# Antibody variants against a bacterial Lrp/AsnC ligand binding domain

The binder, an antibody Fv, covered a largely polar surface formed by two helices and neighbouring loops of its target, a bacterial Lrp/AsnC ligand binding domain-containing protein. All structures and binding changes described here were computational predictions, not experimental observations.

Target sequence: MSVKAFILIDTSPGKAKEVAQKLRQVQGVSAAHTVTGPHDIIAVAEATDVSALGELVVQKIQSIMGVSRSLTSIVAD

Starting design: VH: QVQLVQSGAEVKKPGASVKVSCKAFGYTFTHYYMHWVRQAPGQGLEWVGWIFPSSGYTNYAQKFQGRVTMTRDTSISTAYMELSRLRSDDTAVYYCARVGGYYNYFDIWGQGTMVTVSS VL: DIQMTQSPSSVSASVGDRVTIACRASESVNKELNWYQQRPGKAPQLLIYAASRLQSGVPSRFSGSGSGTDFTLTINSLQPEDFATYYCQQSLLFPYTFGGGTKLEIK

Predicted complex (target, then binder):
Amino acid sequence: MSVKAFILIDTSPGKAKEVAQKLRQVQGVSAAHTVTGPHDIIAVAEATDVSALGELVVQKIQSIMGVSRSLTSIVAD
Amino acid sequence: QVQLVQSGAEVKKPGASVKVSCKAFGYTFTHYYMHWVRQAPGQGLEWVGWIFPSSGYTNYAQKFQGRVTMTRDTSISTAYMELSRLRSDDTAVYYCARVGGYYNYFDIWGQGTMVTVSS
Amino acid sequence: DIQMTQSPSSVSASVGDRVTIACRASESVNKELNWYQQRPGKAPQLLIYAASRLQSGVPSRFSGSGSGTDFTLTINSLQPEDFATYYCQQSLLFPYTFGGGTKLEIK
């Protein structure tokens, strides 16, 4: 059984495409797209449980150079 | 016990293909990424790519894109790596390795499969 | 790709010595750094994950430290079984990449 989340990401200026490409190379991230609106990227993440999602997947995302903020929205359905 | 058992050594000519198998024992095969790493004689370790057995999705290092295919048969808990258009610099030991739980390290390695490419 | 640079490439040491091995990443990997030991003719074995966490069954004479780009493996009081090759590996981004290795030899 797995947990899925949308990760809303803000990047350093001019870094959105580079960061989206790197996000797709993180284990557990199944998609990452540059988007319009208040955030720069939306990524889709999956993990074995909520702990794995929060501690390891999100920490890896926040470790990517160019990521300034992230917000995790866990899929409820 | 948890282990990965690989197929035996292969000798191939340039231009041929090789398919290495990796059978998993002692854990739920579909729950863990399976990675492939190679090591040329006397050299360091080089990542080839992964397959996620549940989905069959793969990711390959750019160097191997177009020449490597990773597959699996979940009914026998076995992963496969096929490398085509072999050249002499593909001579290496090929390892399968499972990625451990939360921390993405290679916690279980197969014994390795020597692939020798020579004319 | 994140390049991993290991130094030294080889070390000659005696049983009982303390040895340090350095690993540098070309960009920050935060704590996503693992260390492996490989004895001749064998598959690598995990020693340390997440920069500093000791794998189960690994002797306490092994330790890891660092974060970001600079990492160190330390072996206190070398034993005969520690003469092997050591690799660092980043696990933040695909392709996962390894350092070039450090061969630890008997003096």

The prefixes H: and L: mark the binder's heavy and light chains, and unprefixed residues belong to the target. Numbering is sequential along each chain. Each variant was compared with its parent, the best design up to that point.

## 1. H:Y33Q

H:Y33Q in CDR-H1 was predicted to be very harmful. The parent's tyrosine lay against Gln27, whereas the variant could not be placed reliably on the target. Losing the broad aromatic surface was a plausible cause.

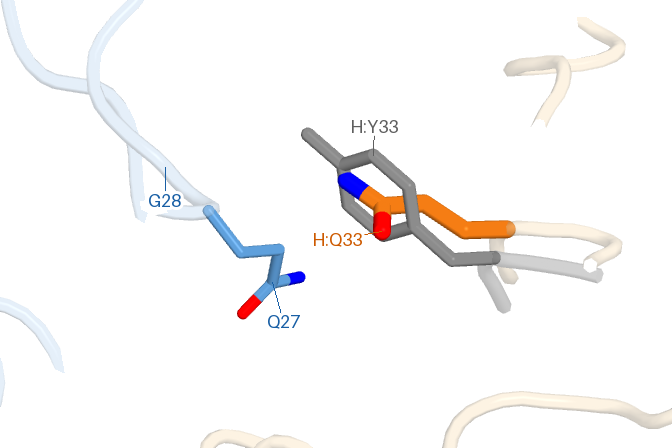
H:Y33Q near Gln27 and Gly28, with the old side chain in gray, the new one in orange and target residues in blue. The close-ups each come from a single predicted structure, whose polar contacts are dashed; the description keeps to bonds found in a majority of the models.

## 2. L:E27K

The CDR-L1 charge reversal L:E27K was predicted to be strongly harmful. L:Glu27 had formed a salt bridge with Lys22, and the variant yielded no dependable binding geometry. Lysine probably turned that attraction into repulsion.

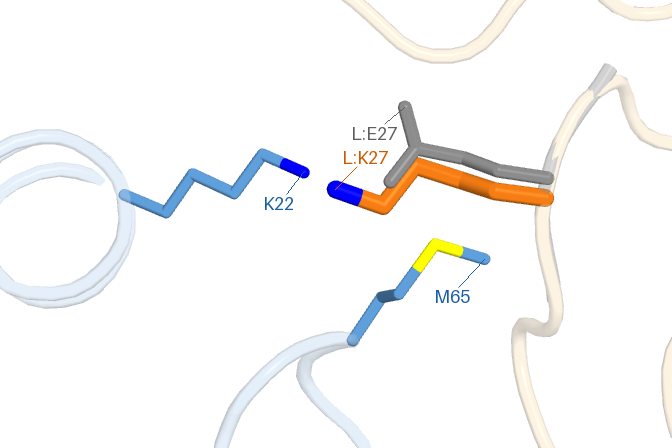
L:E27K overlaid on the parent's pose, with Lys22 and Met65.

## 3. H:Y102H

In CDR-H3, H:Y102H was predicted to be harmless. Histidine preserved the tyrosine's contact with Ala52 and added one with Ser51. The smaller ring appeared adequate but offered no advantage, so the parent was kept.

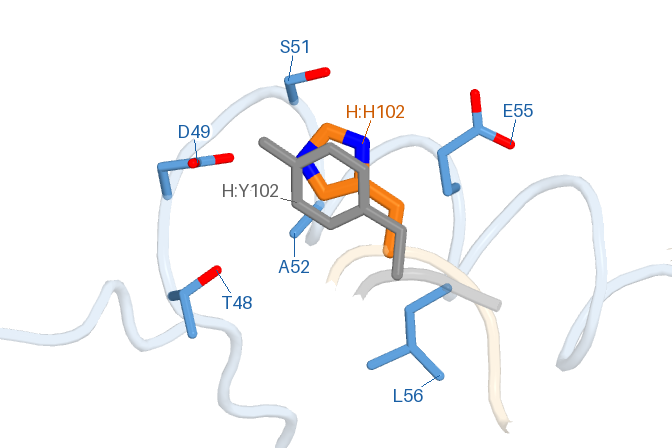
H:Y102H beside Asp49, Ser51, Ala52 and Glu55.

## 4. H:Y102V + L:F94T

Together, H:Y102V + L:F94T were predicted to be neutral and were not adopted. H:Val102 contacted Ala52, Glu55, Leu56 and Lys60, with a backbone hydrogen bond to the last. In CDR-L3, L:Thr94 lost the phenylalanine's packing against Gln25 and Gln27 but kept the backbone-to-backbone bond with Gln25, while H:Trp50 moved into contact with Gln27. Gains and losses may have cancelled.

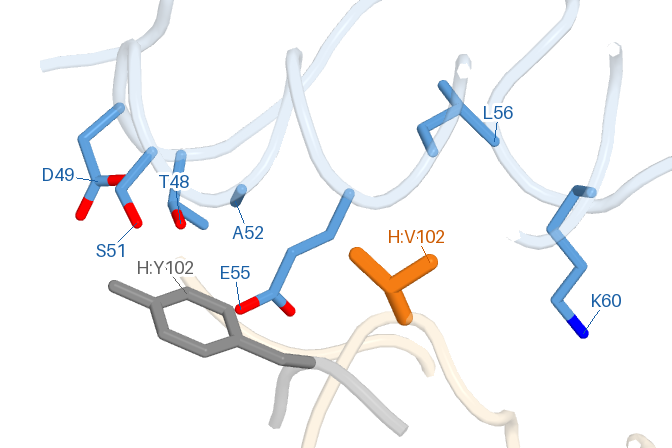
H:Y102V with Ala52, Glu55, Leu56 and Lys60.

## 5. L:S91D

L:S91D in CDR-L3 was predicted to be very helpful, and this variant became the parent. Aspartate retained the serine's backbone hydrogen bond to Lys60 and added a salt bridge. Lys60 already paired with L:Glu32, so the gain probably came from a second carboxylate beside its positive charge.

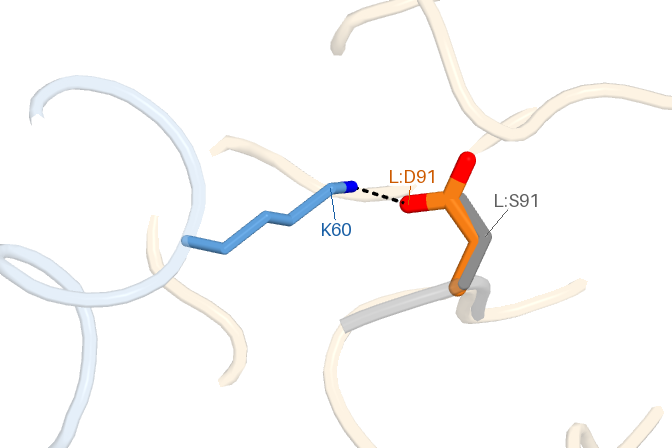
L:S91D next to Lys60.

## 6. H:N59S

The CDR-H2 mutation H:N59S was predicted to be harmless, without improving on the parent. H:Asn59 only grazed Gln25 in this background, and serine made no lasting contact, suggesting that there was little to lose.

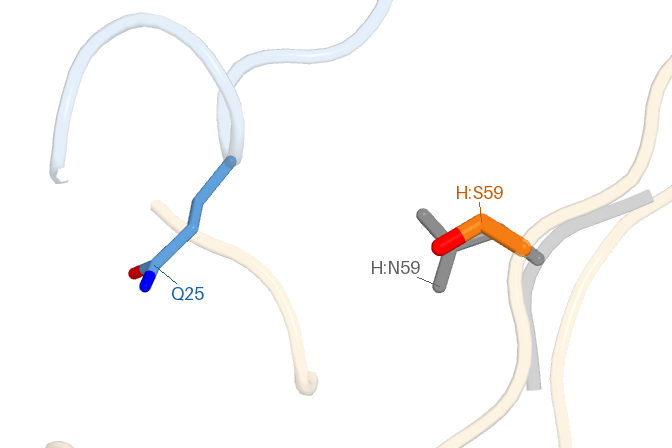
H:N59S near Gln25.

## 7. H:H35L

H:H35L in CDR-H1 was predicted to be severely harmful. Histidine had hydrogen-bonded to Gln27, which a leucine side chain cannot do. The binder shifted, leaving leucine just brushing Met65. H:Asn104 also lost its bond to Gln27, and H:Tyr102 left Ser51 and Ala52. The histidine therefore seemed to help set the binding orientation.

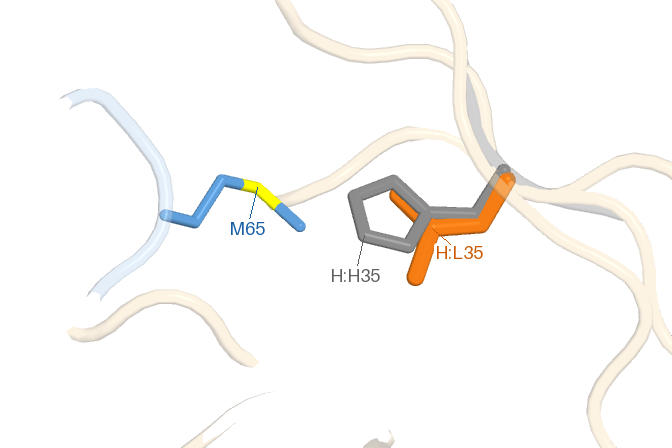
H:H35L with Met65, showing the parent superimposed on the variant's pose.

## 8. L:L92I

For L:L92I in CDR-L3, the predicted effect was very harmful. Leucine had rested against Lys60, and no trustworthy complex emerged with isoleucine. Branching nearer the backbone may have fitted poorly, although no contacts were available to confirm this.

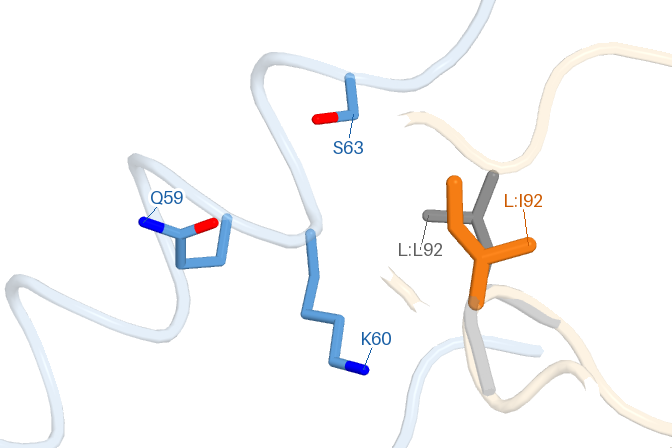
L:L92I beside Gln59, Lys60 and Ser63.

## 9. H:Y102W + L:Y96A

The pair H:Y102W + L:Y96A was predicted to be highly harmful. Tryptophan extended the packing from Ser51 and Ala52 to Asp49 and Glu55, but lacked the hydrogen bond that tyrosine made to Asp49 in this parent. Alanine removed a faint CDR-L3 contact with Gln27, and L:Phe94 lost touch with Val26. The missing bond or a cavity at L:Ala96 could have been responsible, but the mutations were not tested separately.

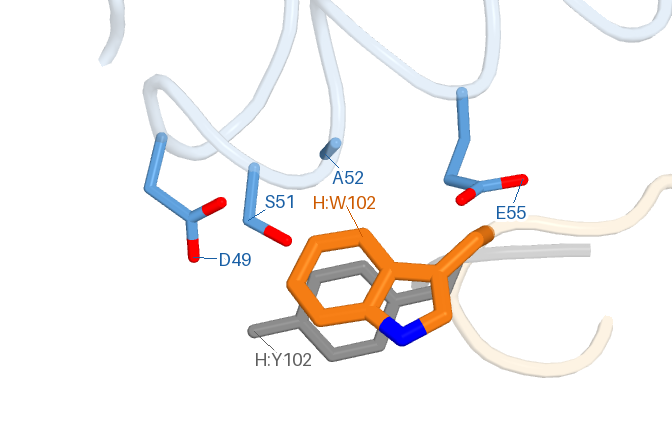
H:Y102W with Asp49, Ser51, Ala52 and Glu55.

## 10. H:Y57R + L:F94V

H:Y57R + L:F94V was predicted to be helpful, and both mutations were carried forward. In CDR-H2, arginine formed a salt bridge with Glu46 where tyrosine had made no stable contact. L:Val94 kept the backbone bond and packing with Gln25 but released Val26 and Gln27, and H:Trp50 settled against Gln27. The gain could not be assigned to either mutation alone.

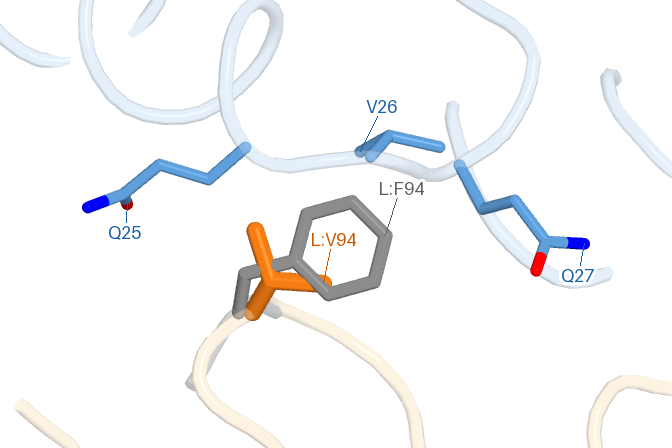
L:F94V beside Gln25, Val26 and Gln27.

## 11. H:N104Y

Predicted to be helpful, H:N104Y in CDR-H3 supplied the next parent. Asparagine had hydrogen-bonded to Gln27 and touched Lys60, whereas tyrosine packed against both. H:Tyr102 gained a hydrogen bond to Asp49 and a backbone bond to Gln59, although H:Arg57 lost its salt bridge. The ring may have seated the loop more favorably.

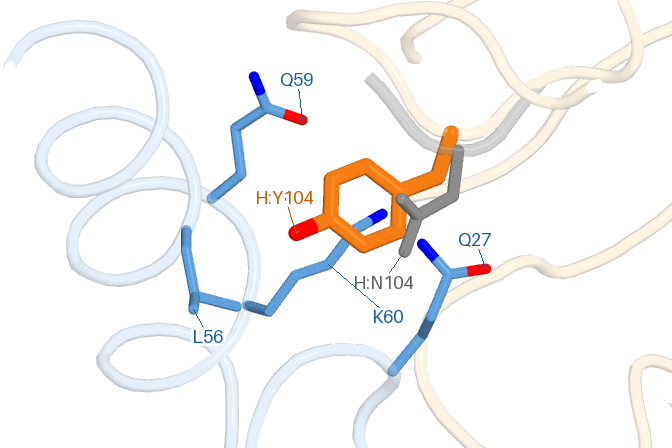
H:N104Y among Gln27, Leu56, Gln59 and Lys60.

## 12. H:Y33L + L:Y96F

Combining H:Y33L + L:Y96F was predicted to be very harmful. Leucine still contacted Gln27, phenylalanine engaged it more fully than L:Tyr96 had, and the H:Arg57 salt bridge returned. However, H:Tyr102 lost its bond to Gln59, and L:Leu93 parted from Ile64. These mixed changes did not readily explain so large a penalty, though variant 1 had also suggested a need for H:Tyr33.

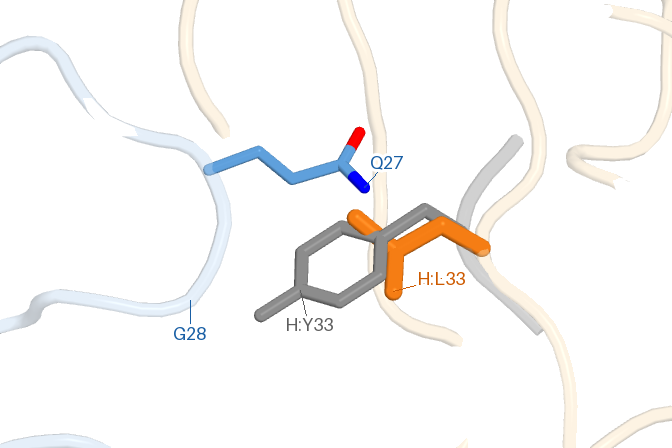
H:Y33L near Gln27 and Gly28.

## 13. H:Y104E

H:Y104E was predicted to be strongly harmful. Glutamate retained contact with Gln27 and Lys60 and added a hydrogen bond to Gln27, but formed no salt bridge. H:Tyr102 lost both hydrogen bonds, and L:Leu93 lost Ile64. Removing water from an unpaired charge may have compounded the loss of the ring.

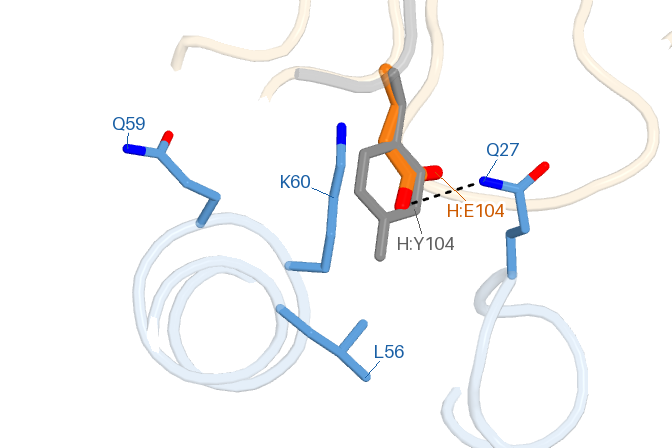
H:Y104E with Gln27, Leu56, Gln59 and Lys60.

## 14. L:L92F

The model predicted L:L92F to be very harmful. Phenylalanine reached beyond Lys60 to Ser63 and Ile64, and CDR-H2 gained contacts with Ser2 and Glu46. Meanwhile, L:Asn30 stopped packing against Ser63, as did L:Glu32 against Gln59 and Lys60. The bulky ring probably crowded these CDR-L1 neighbours.

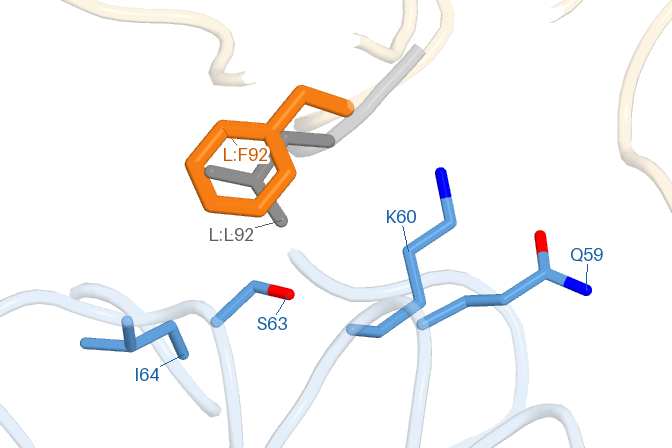
L:L92F beside Gln59, Lys60, Ser63 and Ile64.

## 15. L:E32Y

In CDR-L1, L:E32Y was predicted to be severely harmful. Glutamate had contacted Gln59 and formed a salt bridge with Lys60, while tyrosine merely lay against Lys60 and Ser63. CDR-H3 also lost contacts with Gln27 and Gln59. New hydrogen bonds linking L:Tyr96 to Lys60 and H:His31 to Thr48 apparently could not replace the charge pair.

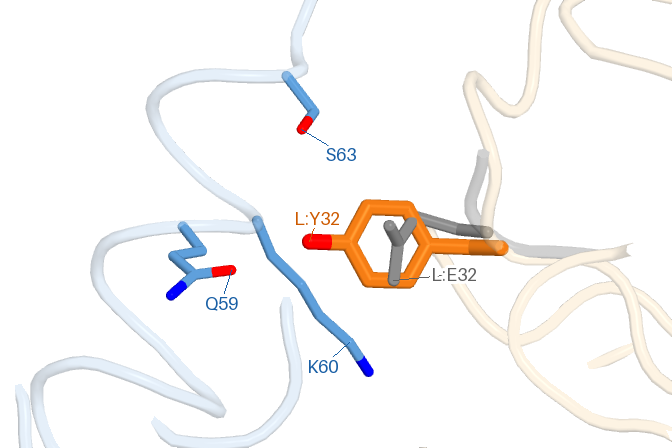
L:E32Y with Gln59, Lys60 and Ser63.

## 16. H:Y104T

H:Y104T was predicted to be harmful. Threonine kept the contact with Lys60 and added a hydrogen bond to it, but no longer reached Gln27. H:Tyr102 lost both hydrogen bonds and H:Tyr103 left Gln59, again suggesting that the H:Tyr104 ring supported the loop.

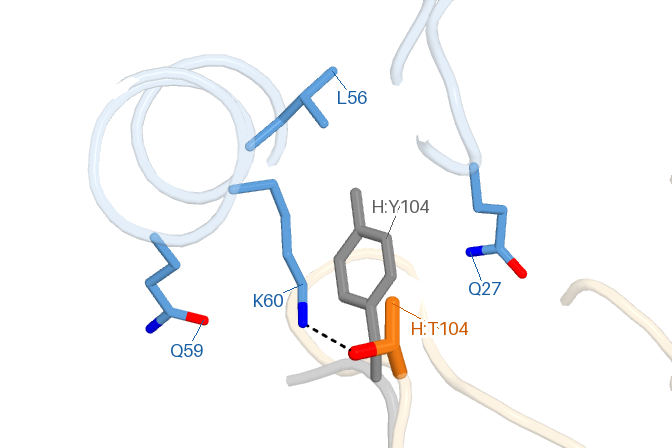
H:Y104T near Gln27, Leu56, Gln59 and Lys60.

## 17. H:R57N

H:R57N was predicted to be harmless, and the parent was retained. Arginine, no longer paired with Glu46, only skimmed Ser30, and asparagine made no persistent contact. The position appeared to matter little in this background.

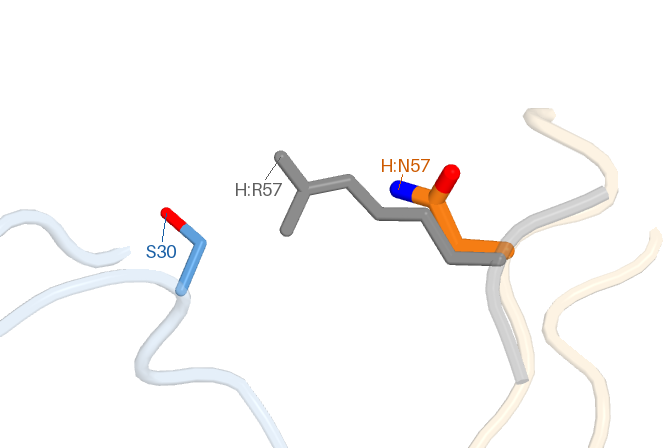
H:R57N near Ser30.

## The resulting design and the target's preferences

Variant 11 was the best design. It carried H:Y57R + H:N104Y + L:S91D + L:F94V, had a confidently modelled interface, and was predicted to bind far better than the starting design.

Final design: VH: QVQLVQSGAEVKKPGASVKVSCKAFGYTFTHYYMHWVRQAPGQGLEWVGWIFPSSGRTNYAQKFQGRVTMTRDTSISTAYMELSRLRSDDTAVYYCARVGGYYYYFDIWGQGTMVTVSS VL: DIQMTQSPSSVSASVGDRVTIACRASESVNKELNWYQQRPGKAPQLLIYAASRLQSGVPSRFSGSGSGTDFTLTINSLQPEDFATYYCQQDLLVPYTFGGGTKLEIK

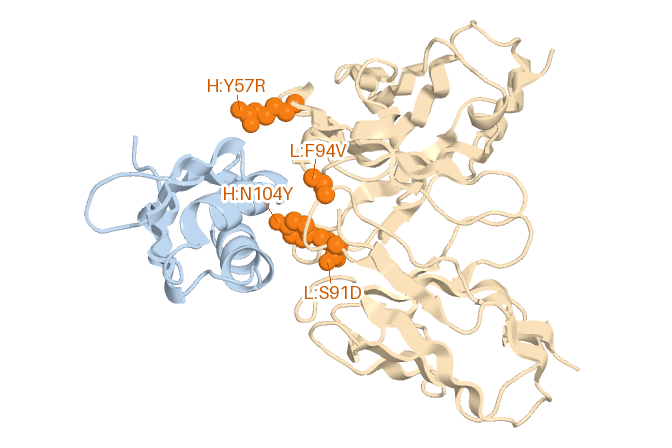
The final complex, with the target in pale blue, the binder in pale orange and side chains that differ from the start as orange spheres.

The predictions favored an interface built around Lys60 and Gln27. Lys60 was best served by two acids, L:Glu32 and L:Asp91, with L:Leu92 alongside. Gln27 favored aromatic packing from H:Tyr33 and a hydrogen bond from H:His35, while H:Tyr104 spanned both target residues. An acid at L:Glu27 complemented Lys22, and L:Val94 held Gln25 through a backbone bond that phenylalanine and threonine also supported.

There was more freedom at H:Arg57 and H:Asn59, and H:Tyr102 tolerated smaller residues in the starting background. The predictions argued against disrupting the salt bridges to either lysine, making H:His35 nonpolar, reshaping L:Leu92, or removing the rings of H:Tyr33 and H:Tyr104. Both variants that replaced L:Tyr96 also fared badly, although each carried a second mutation. Extra local contacts often brought no predicted benefit when neighbouring residues lost theirs.